A valine near the target's N-terminus offers a binder two kinds of grip: a hydrophobic side chain to lean against and a strand backbone open to hydrogen bonding. The target is galectin-1-like isoform X1 from the tammar wallaby, Notamacropus eugenii, and the binder is a 123-residue nanobody. All structures and binding outcomes here are computed, with no affinity measurement behind them.

Target sequence: MGDPVGLVLGADSGDSRAEIHLKGLSLQSGAHIKIKGFIRADAKMFKVNLGKDEFNIGMQFSPHFNYFNAQNTVVYNSKIEGLLSKEEKETNFPFEDLHTIEVDFGFEEKQFTVRMQNSYEFMFPNRLELQKIDFMSVYGDFYVRRVDFM

Starting nanobody sequence: QVQLQESGGGLVQAGGSLRLSCAASGQISSTKAYGWFRQAPGKEREFVALIIVALGATYYADSVQGRFTISRDNAETTVYLQMNSLKPEDTAVYYCAAAVPKVSVFEEDYDYWGQGTQVTVSS

Folding the sequences together gives this model.
């Protein structure tokens, strides 16, 4: 990947679409994806999926705000042939509704990294042993304004 | 300057397929994205699809996801829009556009436009 490439999906003063699907990314090991977006009022959850396609997700990153009395928790998982695998949960939760946030996703040979605005970094194993990332989706209570590929 | 020329429009039955072509010429090396937009009678022009030149990655409007495919030829001088499973609601003038400063879904970020080609889908 040479120079950074940015995709504008939402205006600063308006809502963007709640659901984003990108295909054909062909991102190699060492690539980073930075997502900038706005968390909706009274958010319940949002998800970012990175993988081969919608049925084969190397990392599903999902902040859960209020869900069956669960407190703010980030849920990580993978999906293989459409089936979710074992969840990993993280209680470091630097997200609030009605805020614009940025999250930096790194793709490495053996793991994904997630770097949040508070400099906290979580590492999630590359369970599918993906050689590249072709697919990204984002949905839920999160309006994506911009995606940068580095 | 970039010049864009669409072709391949026409009349097709619902459920049918059509492929639009957009020939790009001029100073195309600075182009960051190519997009397709469409305008139905009495409606505002709307985003259909884009391809990011540097990555080859594609992005589609929800209304066409899974039915339309944007692509470029190996010489990278022609942009295509393959339209499958066409519906009467797809009837519109289709425009090819090129964006130089940035990649975006917003028409105001596209600097160069073709003249449009009519697609009519009969029921």
């Amino acid at each position: 990947m040479g120079d950074p490439v940015g995709l504008v999906l939402g205006a600063d003063s308006g809502d963007s679409r709640a659901e984003i699907h990108l295909k054909g990314l062909s991102l190699q090991s060492g690539a980073h994806i930075k997502i900038k977006g706005f968390i909706r009022a009274d958010a319940k959850m949002f998800k970012v999926n990175l993988g081969k396609d919608e049925f084969n997700i190397g990392m599903q990153f999902s902040p859960h705000f209020n869900y069956f009395n669960a407190q703010n928790t980030v849920v990580y998982n993978s999906k293989i042939e459409g089936l979710l695998s074992k969840e990993e949960k993280e209680t470091n939760f630097p997200f609030e509704d009605l805020h614009t946030i940025e999250v930096d996703f790194g793709f490495e040979e053996k793991q994904f990294t997630v770097r949040m605005q508070n400099s906290y970094e979580f590492m999630f194993p590359n369970r599918l042993e993906l050689q590249k990332i072709d697919f990204m989706s984002v949905y839920g209570d999160f309006y994506v304004r911009r995606v940068d590929f580095m | 300057q970039v010049q864009l020329q669409e072709s391949g429009g026409g009349l097709v039955q619902a459920g049918g397929s059509l492929r639009l072509s957009c020939a790009a010429s001029g100073q195309i090396s600075s182009t960051k994205a190519y997009g397709w937009f469409r305008q139905a009678p009495g409606k505002e022009r709307e985003f259909v699809a884009l391809i990011i030149v540097a990555l080859g990655a594609t992005y589609y409007a929800d209304s066409v996801q899974g039915r339309f495919t944007i692509s470029r030829d190996n010489a990278e001088t022609t942009v295509y829009l393959q339209m499958n499973s066409l519906k009467p609601e797809d009837t519109a003038v289709y425009y090819c556009a090129a964006a130089v400063p940035k990649v975006s879904v917003f028409e105001e970020d596209y600097d160069y436009w073709g003249q449009g080609t009519q697609v009519t889908v009969s029921s």

Numbering runs sequentially along each chain and follows no antibody scheme. The valine is target V8, and the nanobody's CDR3 lies along it. V103 and V105 form backbone hydrogen bonds with V8 and rest against target L7 and L9, respectively, while F106 covers target V8, L9 and G10.

In CDR2, L55 meets target M1, V5 and F149, A57 sits against target L25, and the T58 backbone pairs with that of target K23. Y59 spreads over target L9, I20 and L22, and framework D62 forms a salt bridge with target R17. Each mutant is made from the parent, the best design so far, and compared with it. All replacements are in the nanobody.

S104D/V105W appears to impair predicted binding severely, and the mutant has no reliable bound model. In the parent, CDR3 residue S104 only grazes target L7 and V8, while V105 bonds to the V8 backbone and touches L9. A charge beside these hydrophobic residues could be costly, as could an indole in a space occupied by valine, but the pair does not separate the two. The starting design remains the parent.

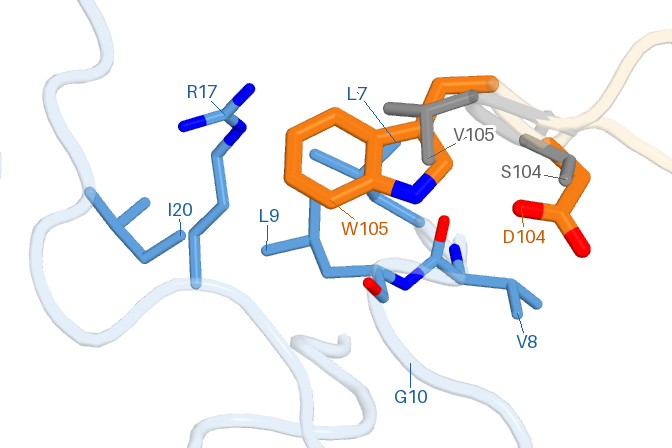
S104D/V105W laid onto the parent's pose near target L7, V8 and L9, with old side chains gray, new ones orange and target residues blue. In every panel, a dashed line is a polar contact in that particular model; a bond that most other predictions lack is treated as absent in the text.

The I52Y/Y59F mutant is predicted to bind far less strongly, and its position on the target is uncertain. I52, in CDR2, has only a glancing contact with target V5, and tyrosine adds considerable bulk there. Phenylalanine keeps the ring that Y59 lays across target L9, I20 and L22 but removes its hydroxyl. Either change could be responsible, and neither is kept.

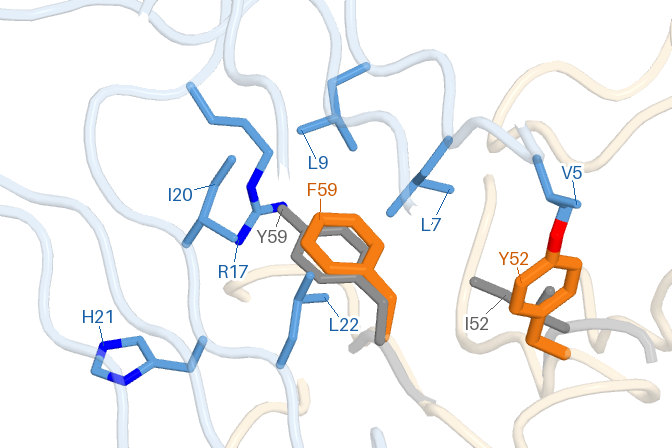
I52Y/Y59F with target V5, L9, I20 and L22.

For I28T/P101T, predicted binding to the target is higher. Neither position 28 in CDR1 nor 101 in CDR3 holds a steady contact with the target, before or after. Elsewhere, Y59 gains contact with target R17 and L55 loses target V5. Removing a proline may let CDR3 settle differently, but the contacts do not explain the gain. This mutant becomes the parent.

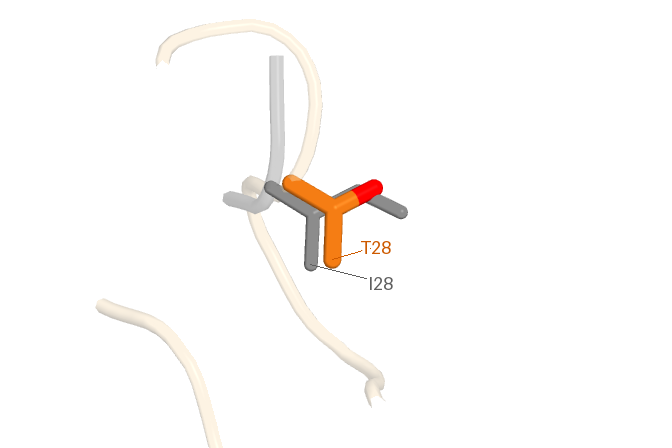
I28T, with no target residue close enough to be drawn.

According to the prediction, the A57V/T58W mutant binds the target worse than the parent. Valine still touches target L25, as alanine does. Tryptophan keeps the backbone bond to target K23 and adds contact with K23 and G24, but the salt bridge between D62 and target R17 is lost. The larger side chains may shift how CDR2 sits against the target. The parent stays.

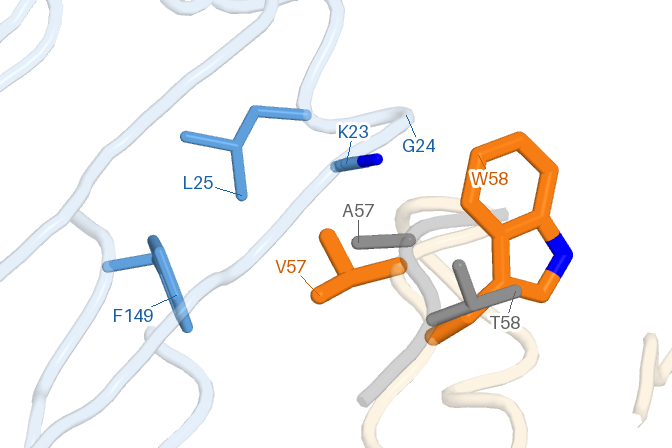
A57V/T58W with target K23, G24 and L25.

With V105I/F106L, the modelled complex weakens. Isoleucine preserves the bond to target V8 and the contact with L9, but leucine only brushes V8, G10 and A11, where phenylalanine lies firmly over V8, L9 and G10. Although L55 regains target V5, Y59 loses its contact and hydrogen bond with target R17, and D62 loses its salt bridge. The flat ring at 106 may cover this stretch better than a branched chain, though it is not changed alone. Both replacements are dropped.

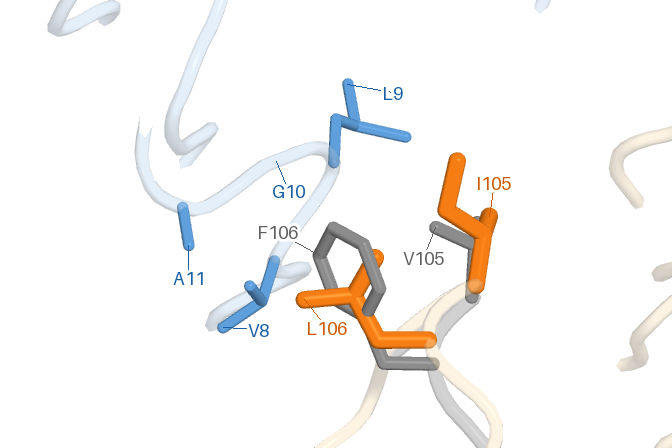
V105I/F106L with target V8, L9, G10 and A11.

I52Y/V103M appears to impair computed binding sharply, leaving no dependable pose. V103 normally rests against target L7 and bonds to the V8 backbone, an arrangement that a long, flexible methionine might disturb. I52Y is also shared with an earlier mutant that loses its pose, which casts suspicion on a large ring beside target V5 without proving the case. The parent is unchanged.

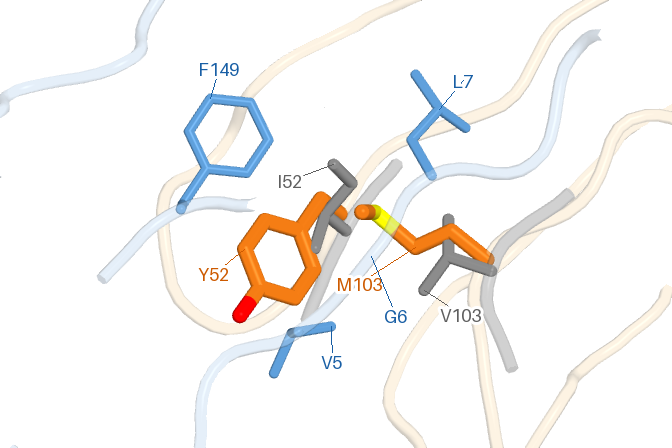
I52Y/V103M with target V5, G6 and L7.

The G56N mutant is expected to bind about as strongly as the parent. Glycine and asparagine both merely skim target G24, and the only added contact is between D62 and target R17. This CDR2 position seems to have room for a small polar side chain but little use for it, and the replacement is not carried forward.

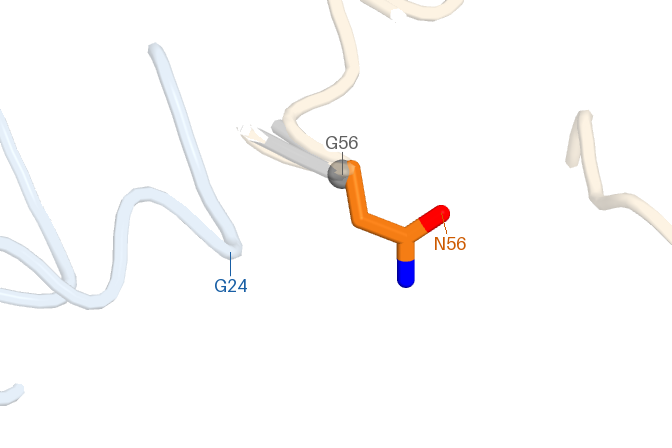
G56N beside target G24.

For Y59F/V105S, predicted binding is much lower, and no convincing complex forms in the model. The parent's Y59 touches target L9, R17, I20 and L22 and hydrogen-bonds to R17, and phenylalanine lacks the hydroxyl that probably makes this bond. Serine at 105 gives up hydrophobic surface against target L9. Both CDR2 and CDR3 may therefore loosen at once. The parent stays.

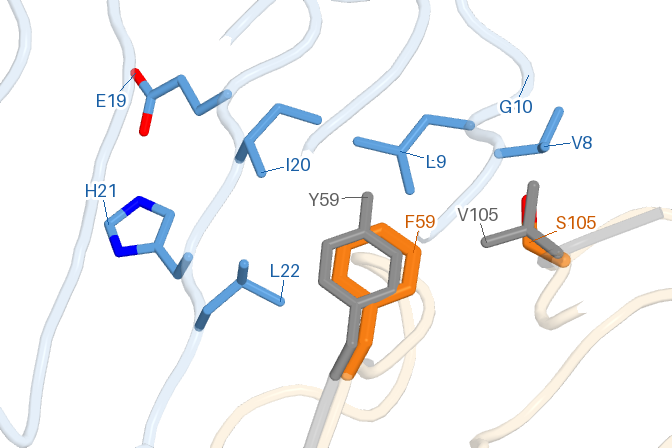
Y59F/V105S with target V8, L9, I20 and L22.

According to the prediction, L55K/G56N binds far worse than the parent. Lysine keeps leucine's contact with target F149 and also reaches L27, while N56 still skims target G24. Y59 loses its close contact with target R17. Since G56N alone makes little difference, L55K is the likely cause, presumably because it brings a charge among hydrophobic side chains. The mutant is set aside.

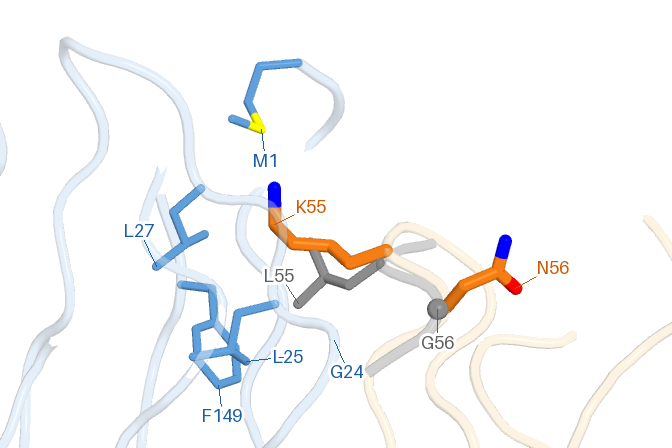
L55K/G56N with target G24, L27 and F149.

With L55Y/T58I, the modelled complex stays about as stable as before. Where leucine touches target F149, tyrosine reaches G2, V5, L27 and F149, hydrogen-bonds to the backbone of G2 and D3, and pairs its own backbone with S26. I58 keeps the bond to target K23 and also leans against that residue.

Nearby, I52, A57 and S104 gain contact with target V5, F149 and V8, respectively, while V103 loses target L7. The richer interface brings no predicted benefit, perhaps because holding the target's N-terminal tail in place has a cost. The parent is retained.

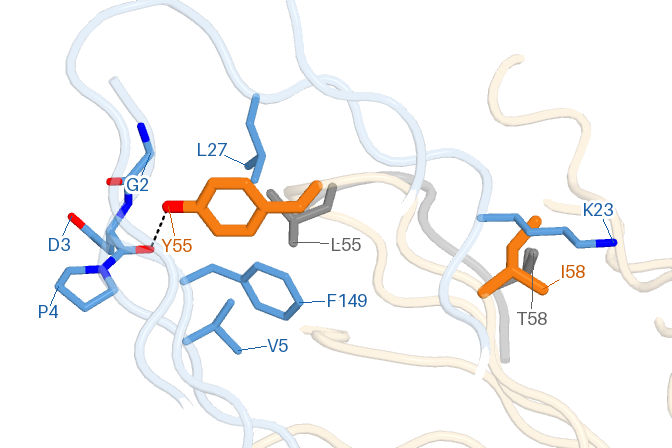
L55Y/T58I with target G2, D3, V5, K23, L27 and F149.

L50R/L55F appears to impair modelled binding heavily, and the nanobody cannot be placed with confidence. In the parent, CDR2 residue L50 lies against target L7, and L55 against target F149. An aromatic ring at 55 is tolerated in L55Y/T58I, so an arginine pressed against L7 is the stronger suspect, although it is not tested alone. Neither replacement is kept.

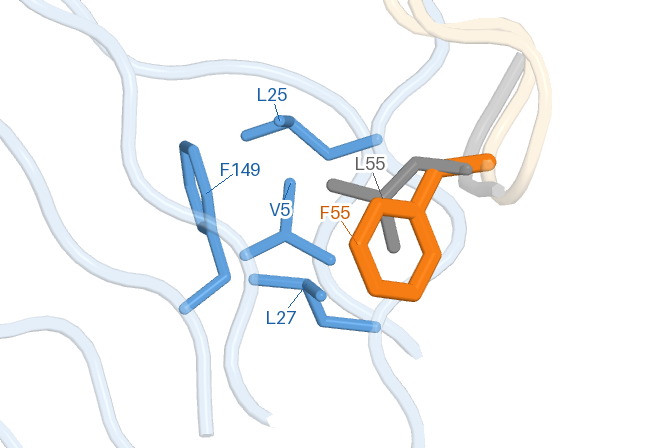
L55F laid onto the parent's pose near target V5, L25, L27 and F149.

The A57F mutant is predicted to bind much less strongly. Alanine touches only target L25, whereas the ring reaches G24, L25 and F149. As a lone replacement, this ties the loss to position 57. The likely reason is that the space suits a methyl group, and a ring fits only by straining the surrounding interface. A57 stays.

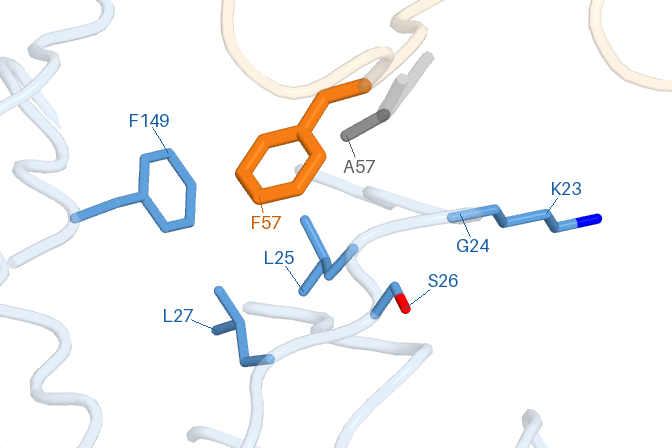
A57F with target G24, L25 and F149.

For A54F/A57L, predicted binding is lower. F54, in CDR2, grazes target V5 just as alanine does, and L57 extends from target L25 to L22 and F149. I52 gains contact with target V5, and K102 with target V8. A54F may share the blame, but every mutant with a larger residue at 57 fares worse, which is consistent with crowding. The parent stays.

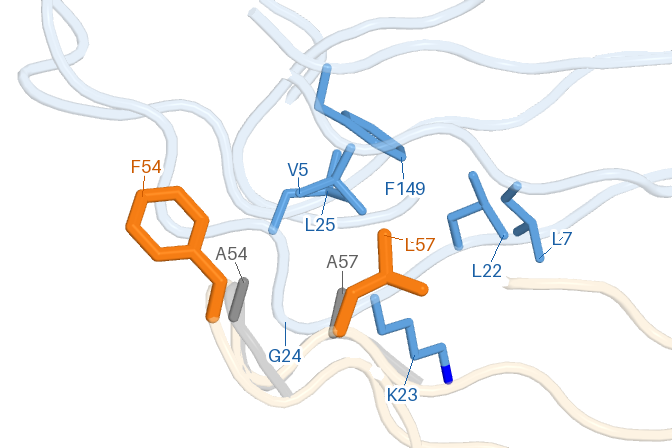
A54F/A57L with target V5, L22, L25 and F149.

According to the prediction, the K102Q/V103P mutant binds better than the parent. K102 hardly reaches target V8, whereas glutamine settles against it and hydrogen-bonds to target R146. Proline keeps valine's contact with target L7 and its backbone bond to V8, and adds G6. In CDR2, I52 gains target L7 and L55 regains target V5.

A neutral amide plausibly suits a neighboring arginine better than a positive charge does. Proline may stiffen CDR3 in its bound shape while its carbonyl remains free to accept a hydrogen bond. The gain belongs to the pair, and this mutant becomes the parent.

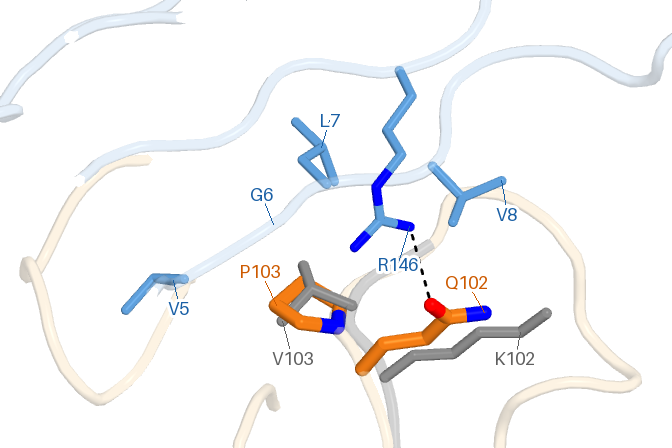
K102Q/V103P with target G6, L7, V8 and R146.

Owing to Y59P, the modelled complex weakens. In this parent, tyrosine covers target L9, I20, H21 and L22, while proline touches only L7 and L22. Proline gives up the ring's coverage and offers no hydrogen-bond donor in exchange, and it may also distort the backbone next to the pairing of T58 with target K23. It is not kept.

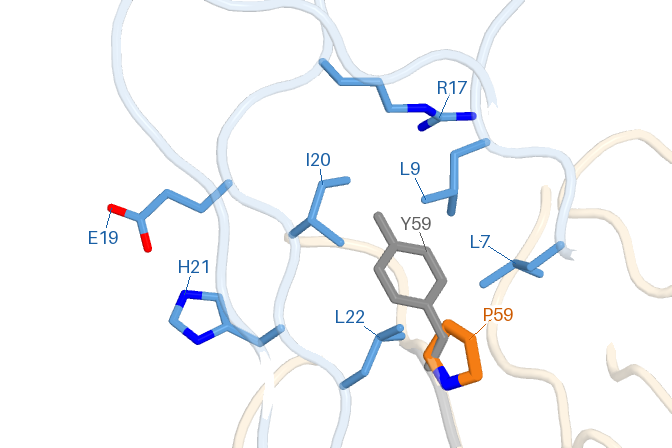
Y59P with target L7, L9, I20, H21 and L22.

Y59R/F106Y appears to impair predicted binding greatly, with no trustworthy pose remaining. Arginine puts a charge where tyrosine meets target L9, I20, H21 and L22, a mostly hydrophobic surface near R17. Tyrosine at 106 adds a hydroxyl to the ring lying over target V8, L9 and G10. The charge seems the harsher change, but the two are not separated. The parent stands.

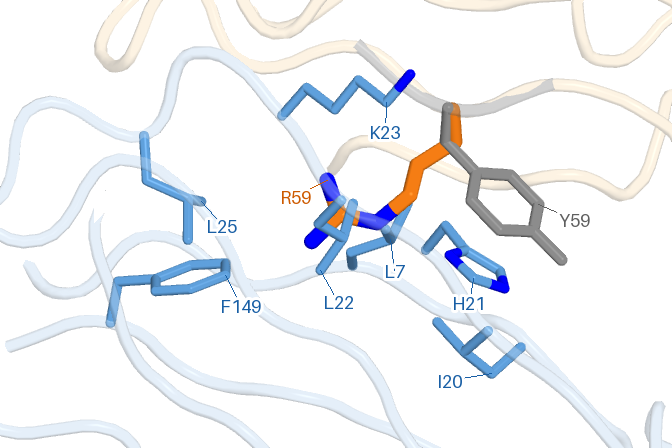
Y59R laid onto the parent's pose near target I20, H21 and L22.

The Y59T mutant is predicted to bind more strongly. Threonine gives up tyrosine's contacts with target L9 and I20, keeps L22 and forms a hydrogen bond to the backbone of H21. Its short side chain can present a hydroxyl to the strand and a methyl to the leucine. Since proline also shrinks this position yet fares worse, the new bond is a more plausible explanation than size alone. This mutant becomes the parent.

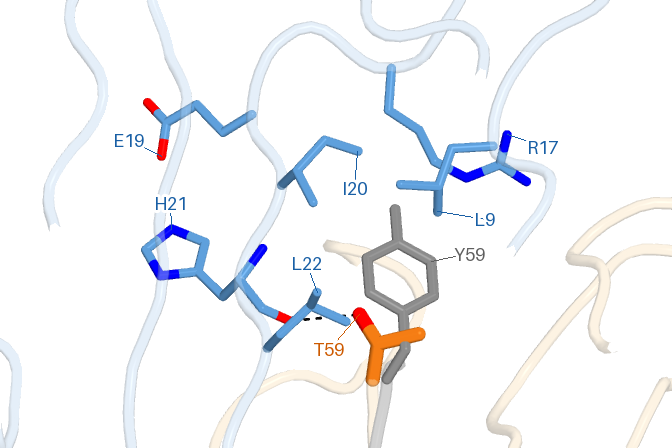
Y59T with target L9, I20, H21 and L22.

For L55S/T59Y, predicted binding is far lower, and the bound arrangement becomes uncertain. Tyrosine gives up threonine's bond to target H21, but it only restores the previous parent, which has a well-defined pose. The collapse therefore points to L55S. Serine is probably too small and polar to replace leucine among target M1, V5 and F149. Neither replacement is kept.

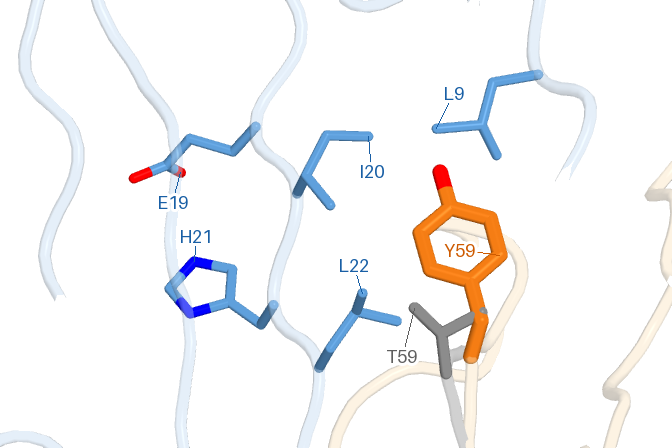
L55S/T59Y with target L9, I20, H21 and L22.

The best design overall is I28T/Y59T/P101T/K102Q/V103P. It is predicted to bind far better than the starting nanobody, and its interface is modelled with confidence.

Final nanobody sequence: QVQLQESGGGLVQAGGSLRLSCAASGQTSSTKAYGWFRQAPGKEREFVALIIVALGATTYADSVQGRFTISRDNAETTVYLQMNSLKPEDTAVYYCAAAVTQPSVFEEDYDYWGQGTQVTVSS

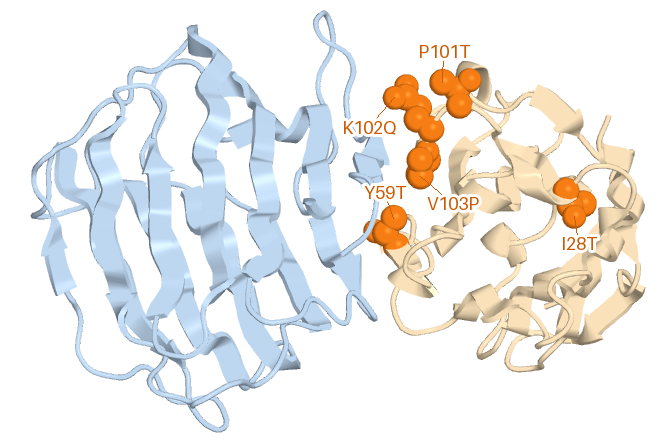
The final complex, with the target pale blue, the nanobody pale orange and the side chains that differ from the start as orange spheres.

On this target, the predictions favor backbone pairing along exposed strands, flanked by closely fitted hydrophobic side chains. In CDR3, P103 and V105 bond to target V8, F106 lays an aromatic ring over target V8 through A11, and neutral Q102 reaches target R146. In CDR2, the T58 backbone pairs with target K23, and 59 does best as a threonine bonding to target H21. Position 55 needs a sizable, largely hydrophobic side chain near target V5 and F149, 57 is best left as alanine against target L25, and aliphatic L50 and I52 cover target L7. Threonines at 28 and 101 are favored as a pair, though neither makes steady contact with the target.

The predictions argue against lysine or serine at 55, bulk at 57 and proline at 59. Less certainly, because the evidence comes from paired replacements, they also disfavor tyrosine at 52, charges at 50, 59 or 104, and changes to V105 and F106. Enlarging a side chain simply to touch more of the target brings no predicted gain here.